The target is a bacterial DUF6471 domain-containing protein, possibly just one domain of it.

Target sequence: MEKSFDENMPKNLIKAELDRRGLKVKDLVELLKPYGENLTDKSYNNKMTRKGFSAVFFCKCMMALGVKNLNLEI

Starting antibody Fv, with heavy (HC) and light (LC) chains each numbered sequentially: VH: QVQLVESGPALVKPTQTLTLTCSFSGFSLSDIGYVISWIRQPPGKALEWLALIFFFGYTEYSSSLKTRLTISKDTSKSQVVLTMTNMDPVDTATYYCARMPPLPYDDDDDDHLWGRGTLVTVSS VL: QPVLTQPPSASGTPGQRVTISCSGSSSNTSILGFSWYQQVPGTAPKLLIYGNNKTSSGVPDRFSGSKSATSASLAISGLQSEDEADYYCAARVIPPGIRLVFGGGTKLTVL

Folding the sequences together gives this model.
């Protein structure tokens, strides 16, 4: 597999974990509530398209999905 | 040693407010990774979830009972408190507190722990 | 409200394999994972299975769990008289919020 930097890597990592679990964005929005993130599906998707969401938010997504080990290969 | 102990047992009159305390040792609610739930079981009946509280203070309640329930934590005392208003004889049950992981998919079974339960009797 | 439906009773003879079903509603809810508890009367529930199919520490490997869509199954192979108990499925569910739901329980009788 060819490895290259992709500015969408954080979004793609979150999507990969959702797909592995059979979950949708609406599910992640609910799972983020304990972490102080009260989003709509729309506001979540807006964050993803802007590619500017924080590393803290990314970590919250990973924790909300139960990710213990992060694999950067997609 | 990790332990959870419910307060009580309790005898409560109809319309009174029940307050139950879950005291725990061997872990802290300031630690990431724990949810405390309250569950009850009327004699001879099924388990019924009541409420939960996350380590960050996020709470959820059973929809049928949410107007009667309040769950809170006191991290300095290592306690979680459940308050249930307007008690009725049908609320007679064993009440359990339980520790559970916040992550339902990939959890360590060391994170699942139930108290011994406490009997709450509601009668005049 | 999500509902987990279990048969009220099940039975088997020693040495048999018994399965207990847990059927979840499929409406607007997502089931994040199934757990199974054993409860001997007069005691607190004991965790058997978590994460759909993972066996809790100290539980014999003759207990196993599985998931299919919104349903779960607990299997007990090599049934023993000590397995006579009540069995509950449970699930973490969303939405609204993150909640815990229990099935109605299954009384297992060992004949």
């Amino acid at each position: 597999m060819e490895k290259s930097f992709d500015e969408n890597m954080p979004k793609n990592l979150i999507k990969a974990e959702l797909d592995r679990r059979g979950l949708k964005v609406k599910d992640l929005v609910e799972l983020l509530k304990p972490y102080g993130e009260n989003l709509t599906d729309k506001s979540y998707n807006n964050k993803m398209t802007r590619k500017g969401f924080s590393a803290v938010f990314f970590c919250k997504c990973m924790m909300a999905l139960g990710v213990k080990n992060l694999n950067l290969e997609i | 040693q990790v332990q959870l102990v419910e307060s009580g047992p309790a005898l409560v009159k109809p319309t009174q407010t029940l307050t139950l305390t879950c005291s725990f040792s061997g872990f802290s609610l300031s630690d990431i990774g724990y949810v405390i739930s309250w569950i009850r079981q009327p004699p001879g009946k099924a388990l019924e979830w009541l409420a939960l509280i996350f380590f960050f203070g996020y709470t959820e309640y059973s929809s049928s009972l949410k107007t009667r329930l309040t769950i809170s934590k006191d991290t300095s005392k290592s306690q979680v408190v459940l308050t249930m208003t307007n008690m009725d004889p049908v609320d007679t049950a064993t009440y359990y507190c339980a520790r559970m992981p916040p992550l339902p998919y990939d959890d360590d079974d060391d994170d699942h722990l139930w108290g011994r339960g406490t009997l709450v009797t509601v009668s005049s | 409200q999500p509902v987990l439906t279990q048969p009220p009773s099940a039975s088997g003879t020693p040495g048999q394999r018994v399965t207990i079903s847990c059927s979840g509603s499929s409406s607007n809810t997502s089931i994040l994972g199934f757990s199974w508890y054993q409860q001997v009367p007069g005691t607190a529930p004991k965790l058997l299975i978590y994460g759909n199919n993972k066996t809790s520490s100290g539980v014999p490997d003759r207990f196993s769990g599985s998931k299919s869509a919104t349903s779960a199954s607990l299997a007990i192979s090599g049934l023993q008289s000590e397995d006579e108990a009540d069995y509950y499925c449970a699930a973490r569910v969303i939405p609204p919020g993150i909640r815990l739901v229990f099935g109605g329980g299954t009384k297992l009788t060992v004949l």

Nothing here is tested at the bench: all structures and effects on binding are computed predictions.

The first mutant combines HC F54Y, HC Y58H and LC I98L. All three original residues touch target P34, with HC Y58 also reaching K33 and LC I98 reaching L31. Predicted binding is essentially unchanged, and the starting design remains the baseline. Both new HC rings still cover P34, while LC L98 makes no lasting contact. HC F56 picks up target P34, which may compensate.

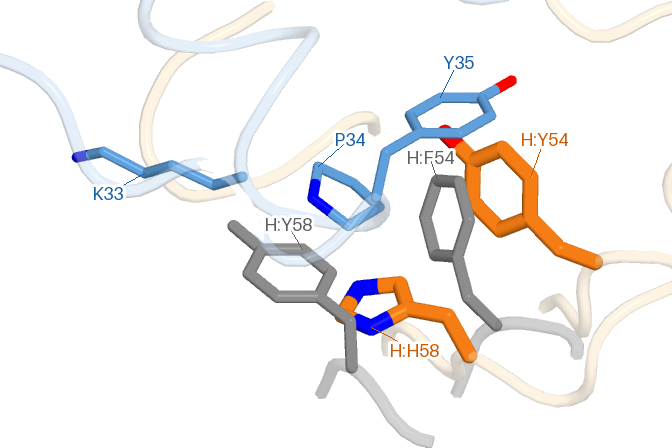
HC Y58H and F54Y near target K33, P34 and Y35, with old side chains gray, new ones orange and target residues blue. The close-ups each come from a single predicted structure, whose polar contacts are dashed; the text follows the consensus of the predictions, so the two can differ.

Next, HC Y105P and LC R92D accompany LC I98L. HC Y105 rests on target L23 and LC I98 on L31 and P34, while LC R92 has no stable contact. The calculation strongly disfavors this mutant and gives no reliable pose. Since LC I98L was tolerated before, suspicion falls on the proline, which constrains CDR-H3, or on the charge reversal.

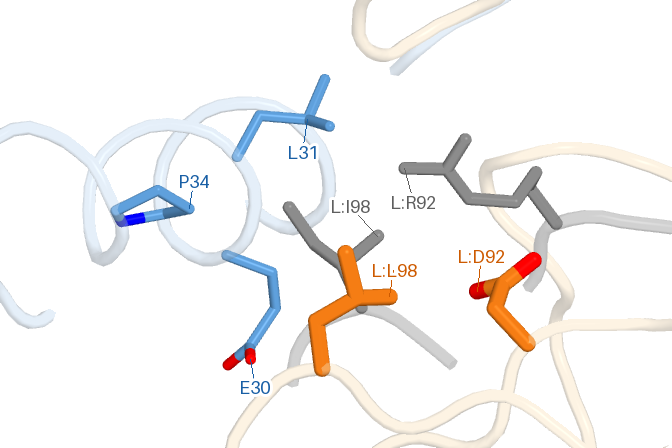
LC I98L and R92D with target E30, L31 and P34.

HC G33N, HC F54Y and LC S30T alter, respectively, a glycine with no persistent contact, a ring on target P34 and a serine hydrogen-bonded to target D27. Together they are predicted to improve binding, and they enter the baseline. LC T30 keeps the hydrogen bond and also packs against D27, plausibly through its extra methyl group. HC Y54 stays on P34 and HC N33 finds no steady partner, though any of the three could contribute.

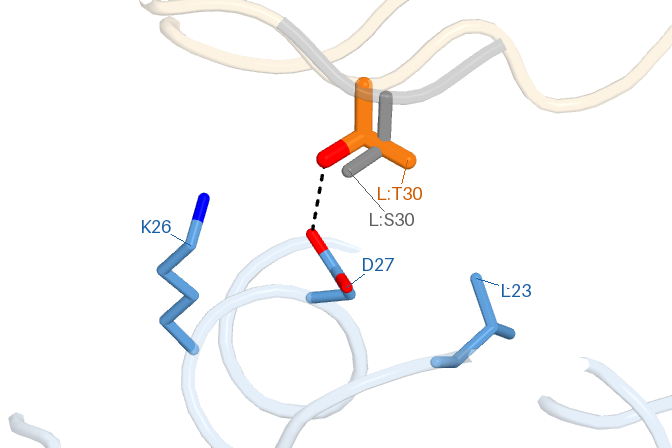
LC S30T beside target L23, K26 and D27.

In the baseline, HC Y54 covers target P34, HC L103 lies against A64 and G66, and LC I94 against D27 and E30. The mutant carrying HC Y54I, HC L103N and LC I94T is a poorer predicted binder and is dropped. HC I54 still touches P34, and HC N103 hydrogen-bonds to the target backbone at M63 and A64, but the contacts with G66 and D27 disappear. Polar groups must shed water to bind, so the new bonds may not repay the lost packing.

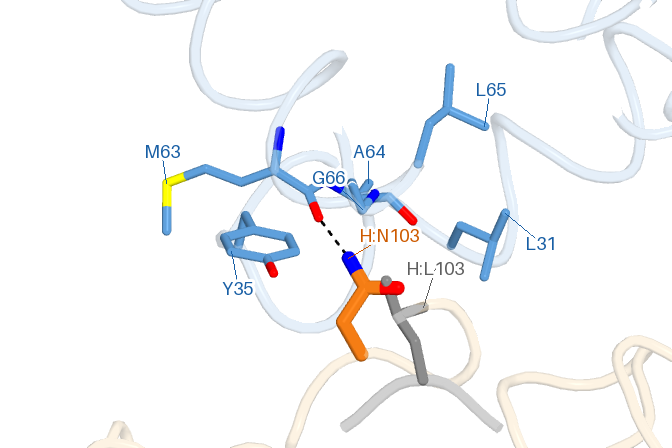
HC L103N near target M63, A64, L65 and G66.

HC D108E, HC D109V and LC I98E come next. HC D108 leans on target K68, HC D109 forms a salt bridge with it, and LC I98 touches target L31 and P34. The set is computed to be unfavorable, so the baseline stands. HC E108 only grazes K68, and the other two new residues disengage. Valine cannot pair with a charge, and glutamate is a poor match for a nonpolar patch; either could explain the loss.

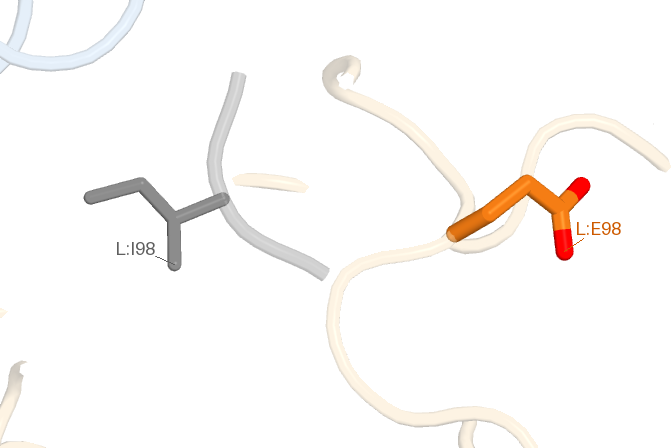
LC I98E, with the old binder overlaid on the new pose and no target residue near enough to draw.

HC Y54F restores the original ring on target P34, HC L103P replaces the leucine on A64 and G66, and LC P95N replaces a proline on E30. The calculation favors this mutant, which becomes the baseline. HC F54 holds P34, but neither HC P103 nor LC N95 makes steady contact. Instead the pose shifts: HC P104 settles onto target A64, L65 and G66, while HC D106 loses a salt bridge to K68. Adding one proline and removing another may reshape both CDR3 loops, so the gain could be indirect.

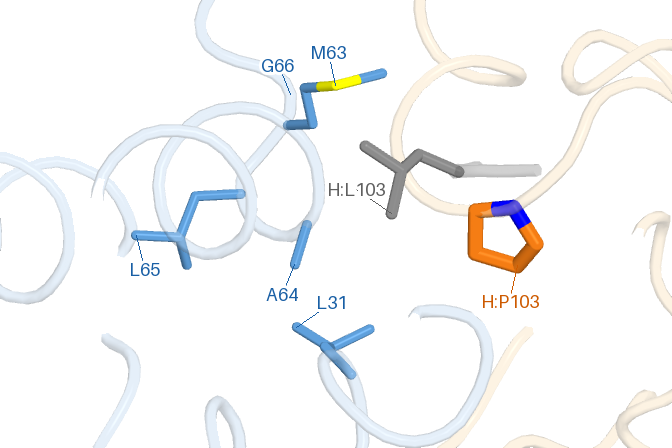
HC L103P with target M63, A64, L65 and G66.

In this pose HC Y105 hydrogen-bonds to the backbone of target M63 and lies across M63, G66 and K68. HC I32 brushes M63, and HC Y58 sits on K33 and P34. Combining HC I32P, Y58H and Y105T is predicted to impair binding, and the changes are discarded. HC P32 packs against M63 and HC H58 keeps its partners, but HC T105 loses its hold. Threonine is probably too short to stand in for tyrosine.

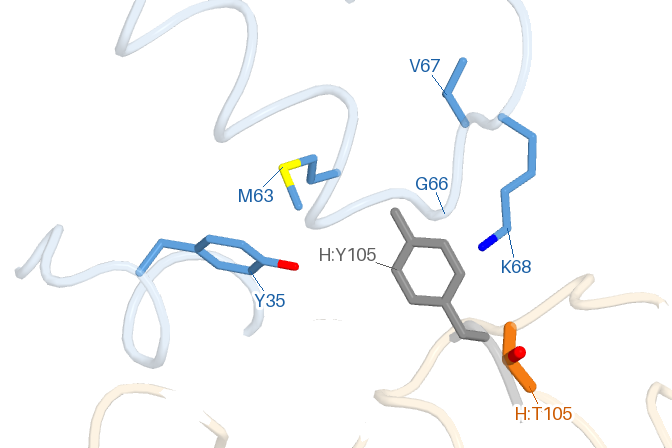
HC Y105T near target M63, G66 and K68.

HC Y58D and Y105H vary two of those positions again, joined by HC D108W, which replaces an aspartate now salt-bridged to target K68. The result is computed to be unfavorable and is not kept. HC H105 hydrogen-bonds to target Y35 and the M63 backbone but lacks the tyrosine's packing. HC W108 lies on G66 and K68 without a charge to offer, and HC D58 leaves P34. Lost ring packing and lost charge pairing are both plausible costs.

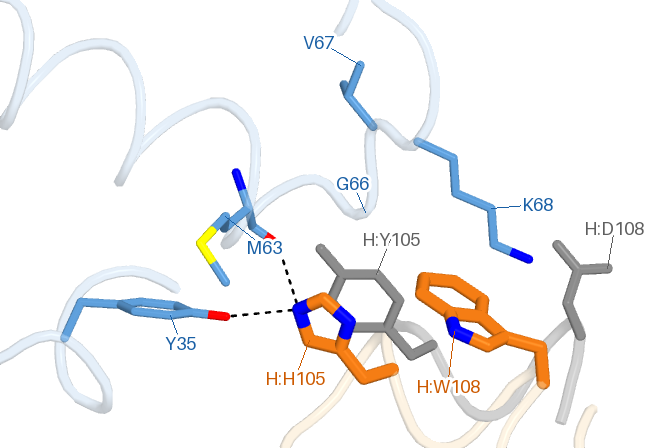
HC Y105H and D108W with target Y35, M63, G66 and K68.

HC F56 and LC P96 only skim target P34 and E30, respectively, while LC I98 rests on L31 and P34. With HC F56V, LC P96L and LC I98M, the design is a poorer predicted binder, leaving the baseline in place. LC M98 preserves the isoleucine's contacts and HC V56 still skims P34, but LC L96 lets go, and the backbone of unchanged LC G97 loses its hydrogen bond to target E30. The proline may have been holding that stretch of loop in position.

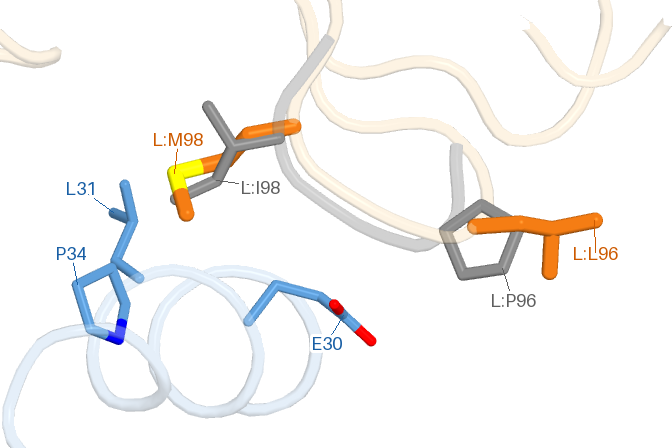
LC I98M and P96L near target E30, L31 and P34.

HC F54W enlarges the ring on target P34. With it come LC I94Y, at an isoleucine against target D27, E30 and L31, and LC I98R, at the one against L31 and P34. These changes are predicted to impair binding severely and are rejected. No dependable pose emerges, so we can only infer that three larger side chains, one charged, crowd this face of the target's helix.

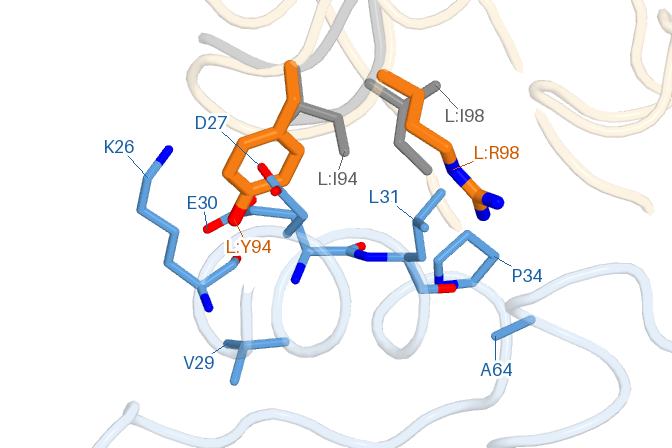
LC I94Y and I98R, overlaid on the baseline pose, with target D27, E30, L31 and P34.

Now consider HC F55W, F56M and Y58I, all in CDR-H2. HC F55 contacts target Y35, HC F56 brushes P34, and HC Y58 covers K33 and P34. The calculation disfavors the trio, and the baseline holds. HC W55 adds packing and a backbone hydrogen bond at P34, and HC M56 also packs there. However, HC I58 retains only a glancing contact, and HC Y105 slips off target K68. Those losses apparently outweigh the gains.

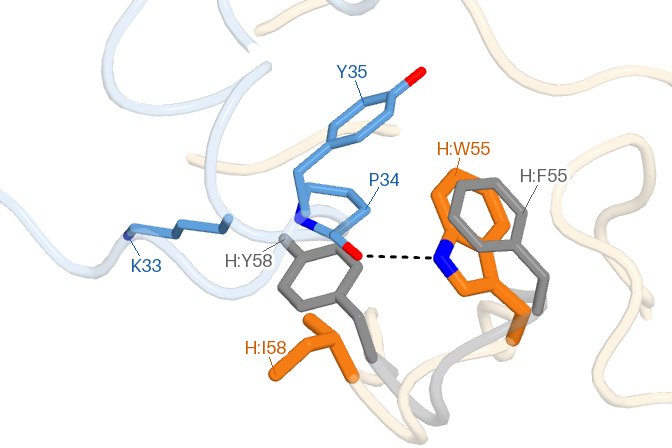
HC F55W and Y58I beside target K33, P34 and Y35.

HC F54Q and F55Y change the rings on target P34 and Y35, and LC G97F changes the glycine whose backbone bonds to target E30. This mutant is a far poorer predicted binder and is set aside. Its pose is too uncertain to read. Glycine permits backbone angles that phenylalanine resists, and glutamine offers P34 no ring, so either change could be responsible.

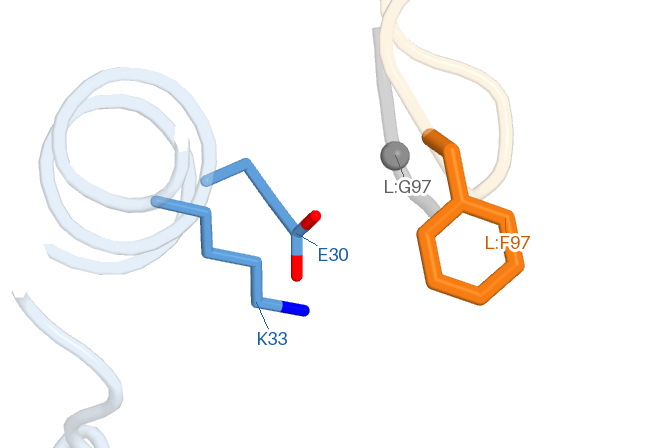
LC G97F with target E30 and K33.

HC F55V and Y58G remove the rings on target Y35 and on K33 and P34, while LC I94Y replaces the isoleucine on D27, E30 and L31. The combination is computed to be highly unfavorable and is not retained. With no credible pose, stripping CDR-H2 is only one possible cause: both mutants containing LC Y94 fare very poorly.

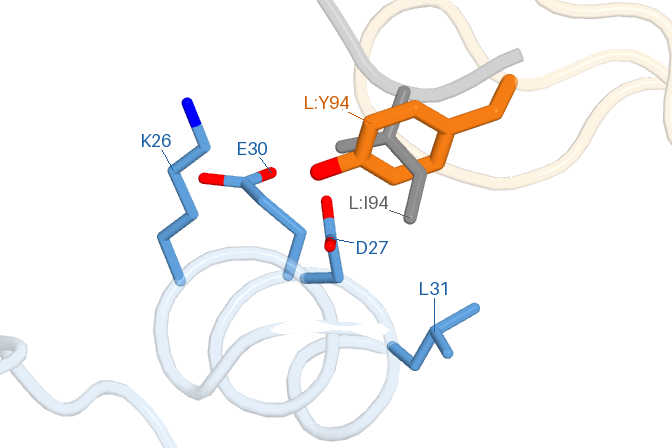
LC I94Y against target K26, D27, E30 and L31.

Another mutant pairs HC Y58W, at the ring on target K33 and P34, with HC P104E and LC I98K. The proline touches target A64, L65 and G66, and the isoleucine L31 and P34. It is heavily disfavored by the calculation, so the baseline stays. The model cannot place it with confidence, but introducing charges at two largely nonpolar contacts is a likely cost.

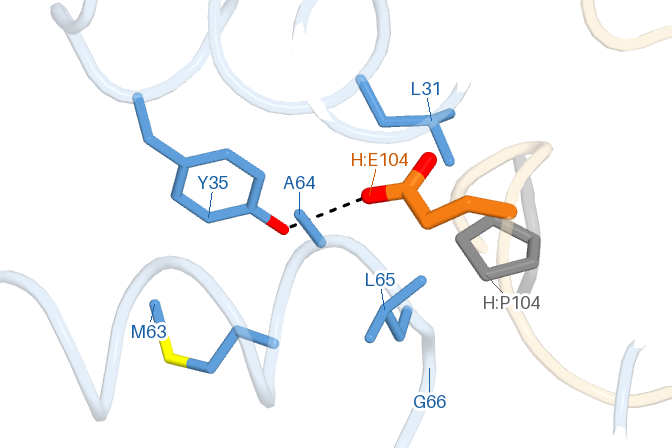
HC P104E near target M63, A64, L65 and G66.

HC Y58W returns alongside LC I98Y, again replacing the isoleucine on target L31 and P34, and HC Y105F, at the tyrosine bonded to the target M63 backbone. The set is predicted to impair binding and is abandoned. HC W58 and F105 preserve their predecessors' packing, but without a hydroxyl the hydrogen bond is gone, and LC Y98 makes no stable contact. Either loss could account for the decline.

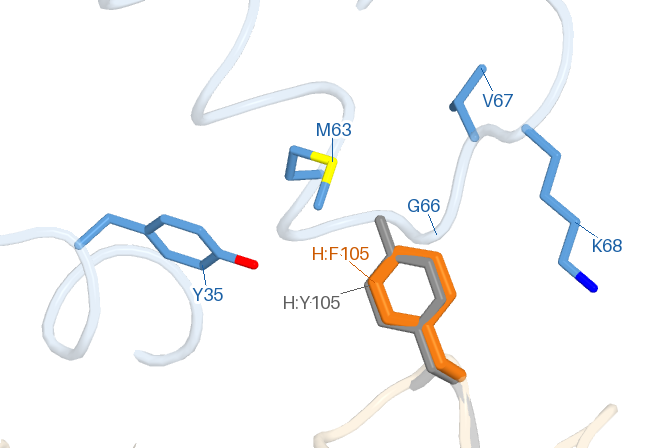
HC Y105F with target M63, G66, V67 and K68.

HC Y58H, at the ring on target K33 and P34, is now combined with HC E60Y and D107E, at two positions lacking steady contacts. This mutant is a better predicted binder and becomes the baseline. HC H58 keeps its partners and HC E107 stays free, while HC Y60 packs against target E30 and hydrogen-bonds to its side chain and backbone. Trading a like charge for a hydrogen-bond donor plausibly helps, although the change is not tested alone. Elsewhere, LC N95 gains bonds to target D27 and the K26 backbone, and HC Y105 to the V67 backbone, while LC I94 and G97 release E30 and LC I98 leaves P34.

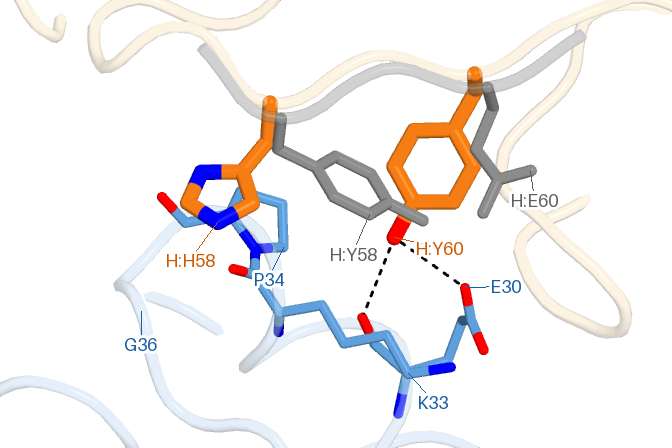
HC Y58H and E60Y beside target E30, K33 and P34.

This is the best design overall, carrying HC G33N, Y58H, E60Y, L103P and D107E with LC S30T and P95N. It is a far better predicted binder than the start, though its modelled interface is only moderately certain.

Final sequences: VH: QVQLVESGPALVKPTQTLTLTCSFSGFSLSDINYVISWIRQPPGKALEWLALIFFFGHTYYSSSLKTRLTISKDTSKSQVVLTMTNMDPVDTATYYCARMPPPPYDEDDDDHLWGRGTLVTVSS VL: QPVLTQPPSASGTPGQRVTISCSGSSSNTTILGFSWYQQVPGTAPKLLIYGNNKTSSGVPDRFSGSKSATSASLAISGLQSEDEADYYCAARVINPGIRLVFGGGTKLTVL

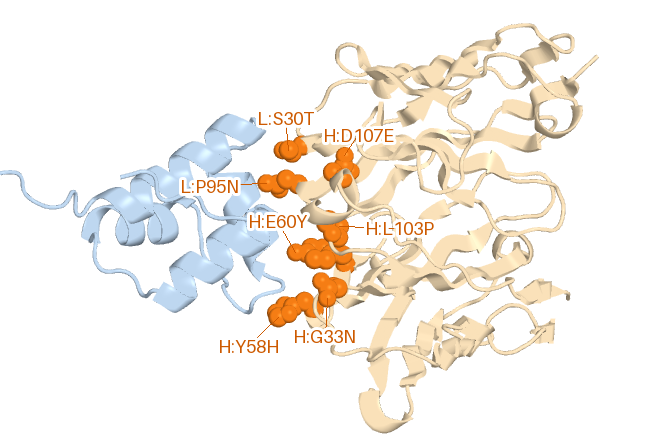
The whole final complex, with the target pale blue, the binder pale orange and side chains that differ from the start as orange spheres.

For this target, the predictions favor rings at HC 54, 55 and 58 against the target's K33, P34 and Y35. Along the target helix, they favor neutral hydrogen-bond donors facing D27 and E30, as supplied by LC T30, LC N95 and HC Y60, with isoleucines at LC 94 and 98 covering L31. The target stretch from M63 to K68 suits HC I32 on M63, a compact nonpolar HC P104, a tyrosine at HC 105 that both packs and bonds to backbone, and an aspartate at HC 108 paired with K68.

The calculations disfavor mutants that put charges at HC 104 or LC 98, add bulk at LC 94 or 97, remove the CDR-H2 rings or replace HC Y105. Because every change comes in a group, these preferences are inferences, firmest where several mutants agree.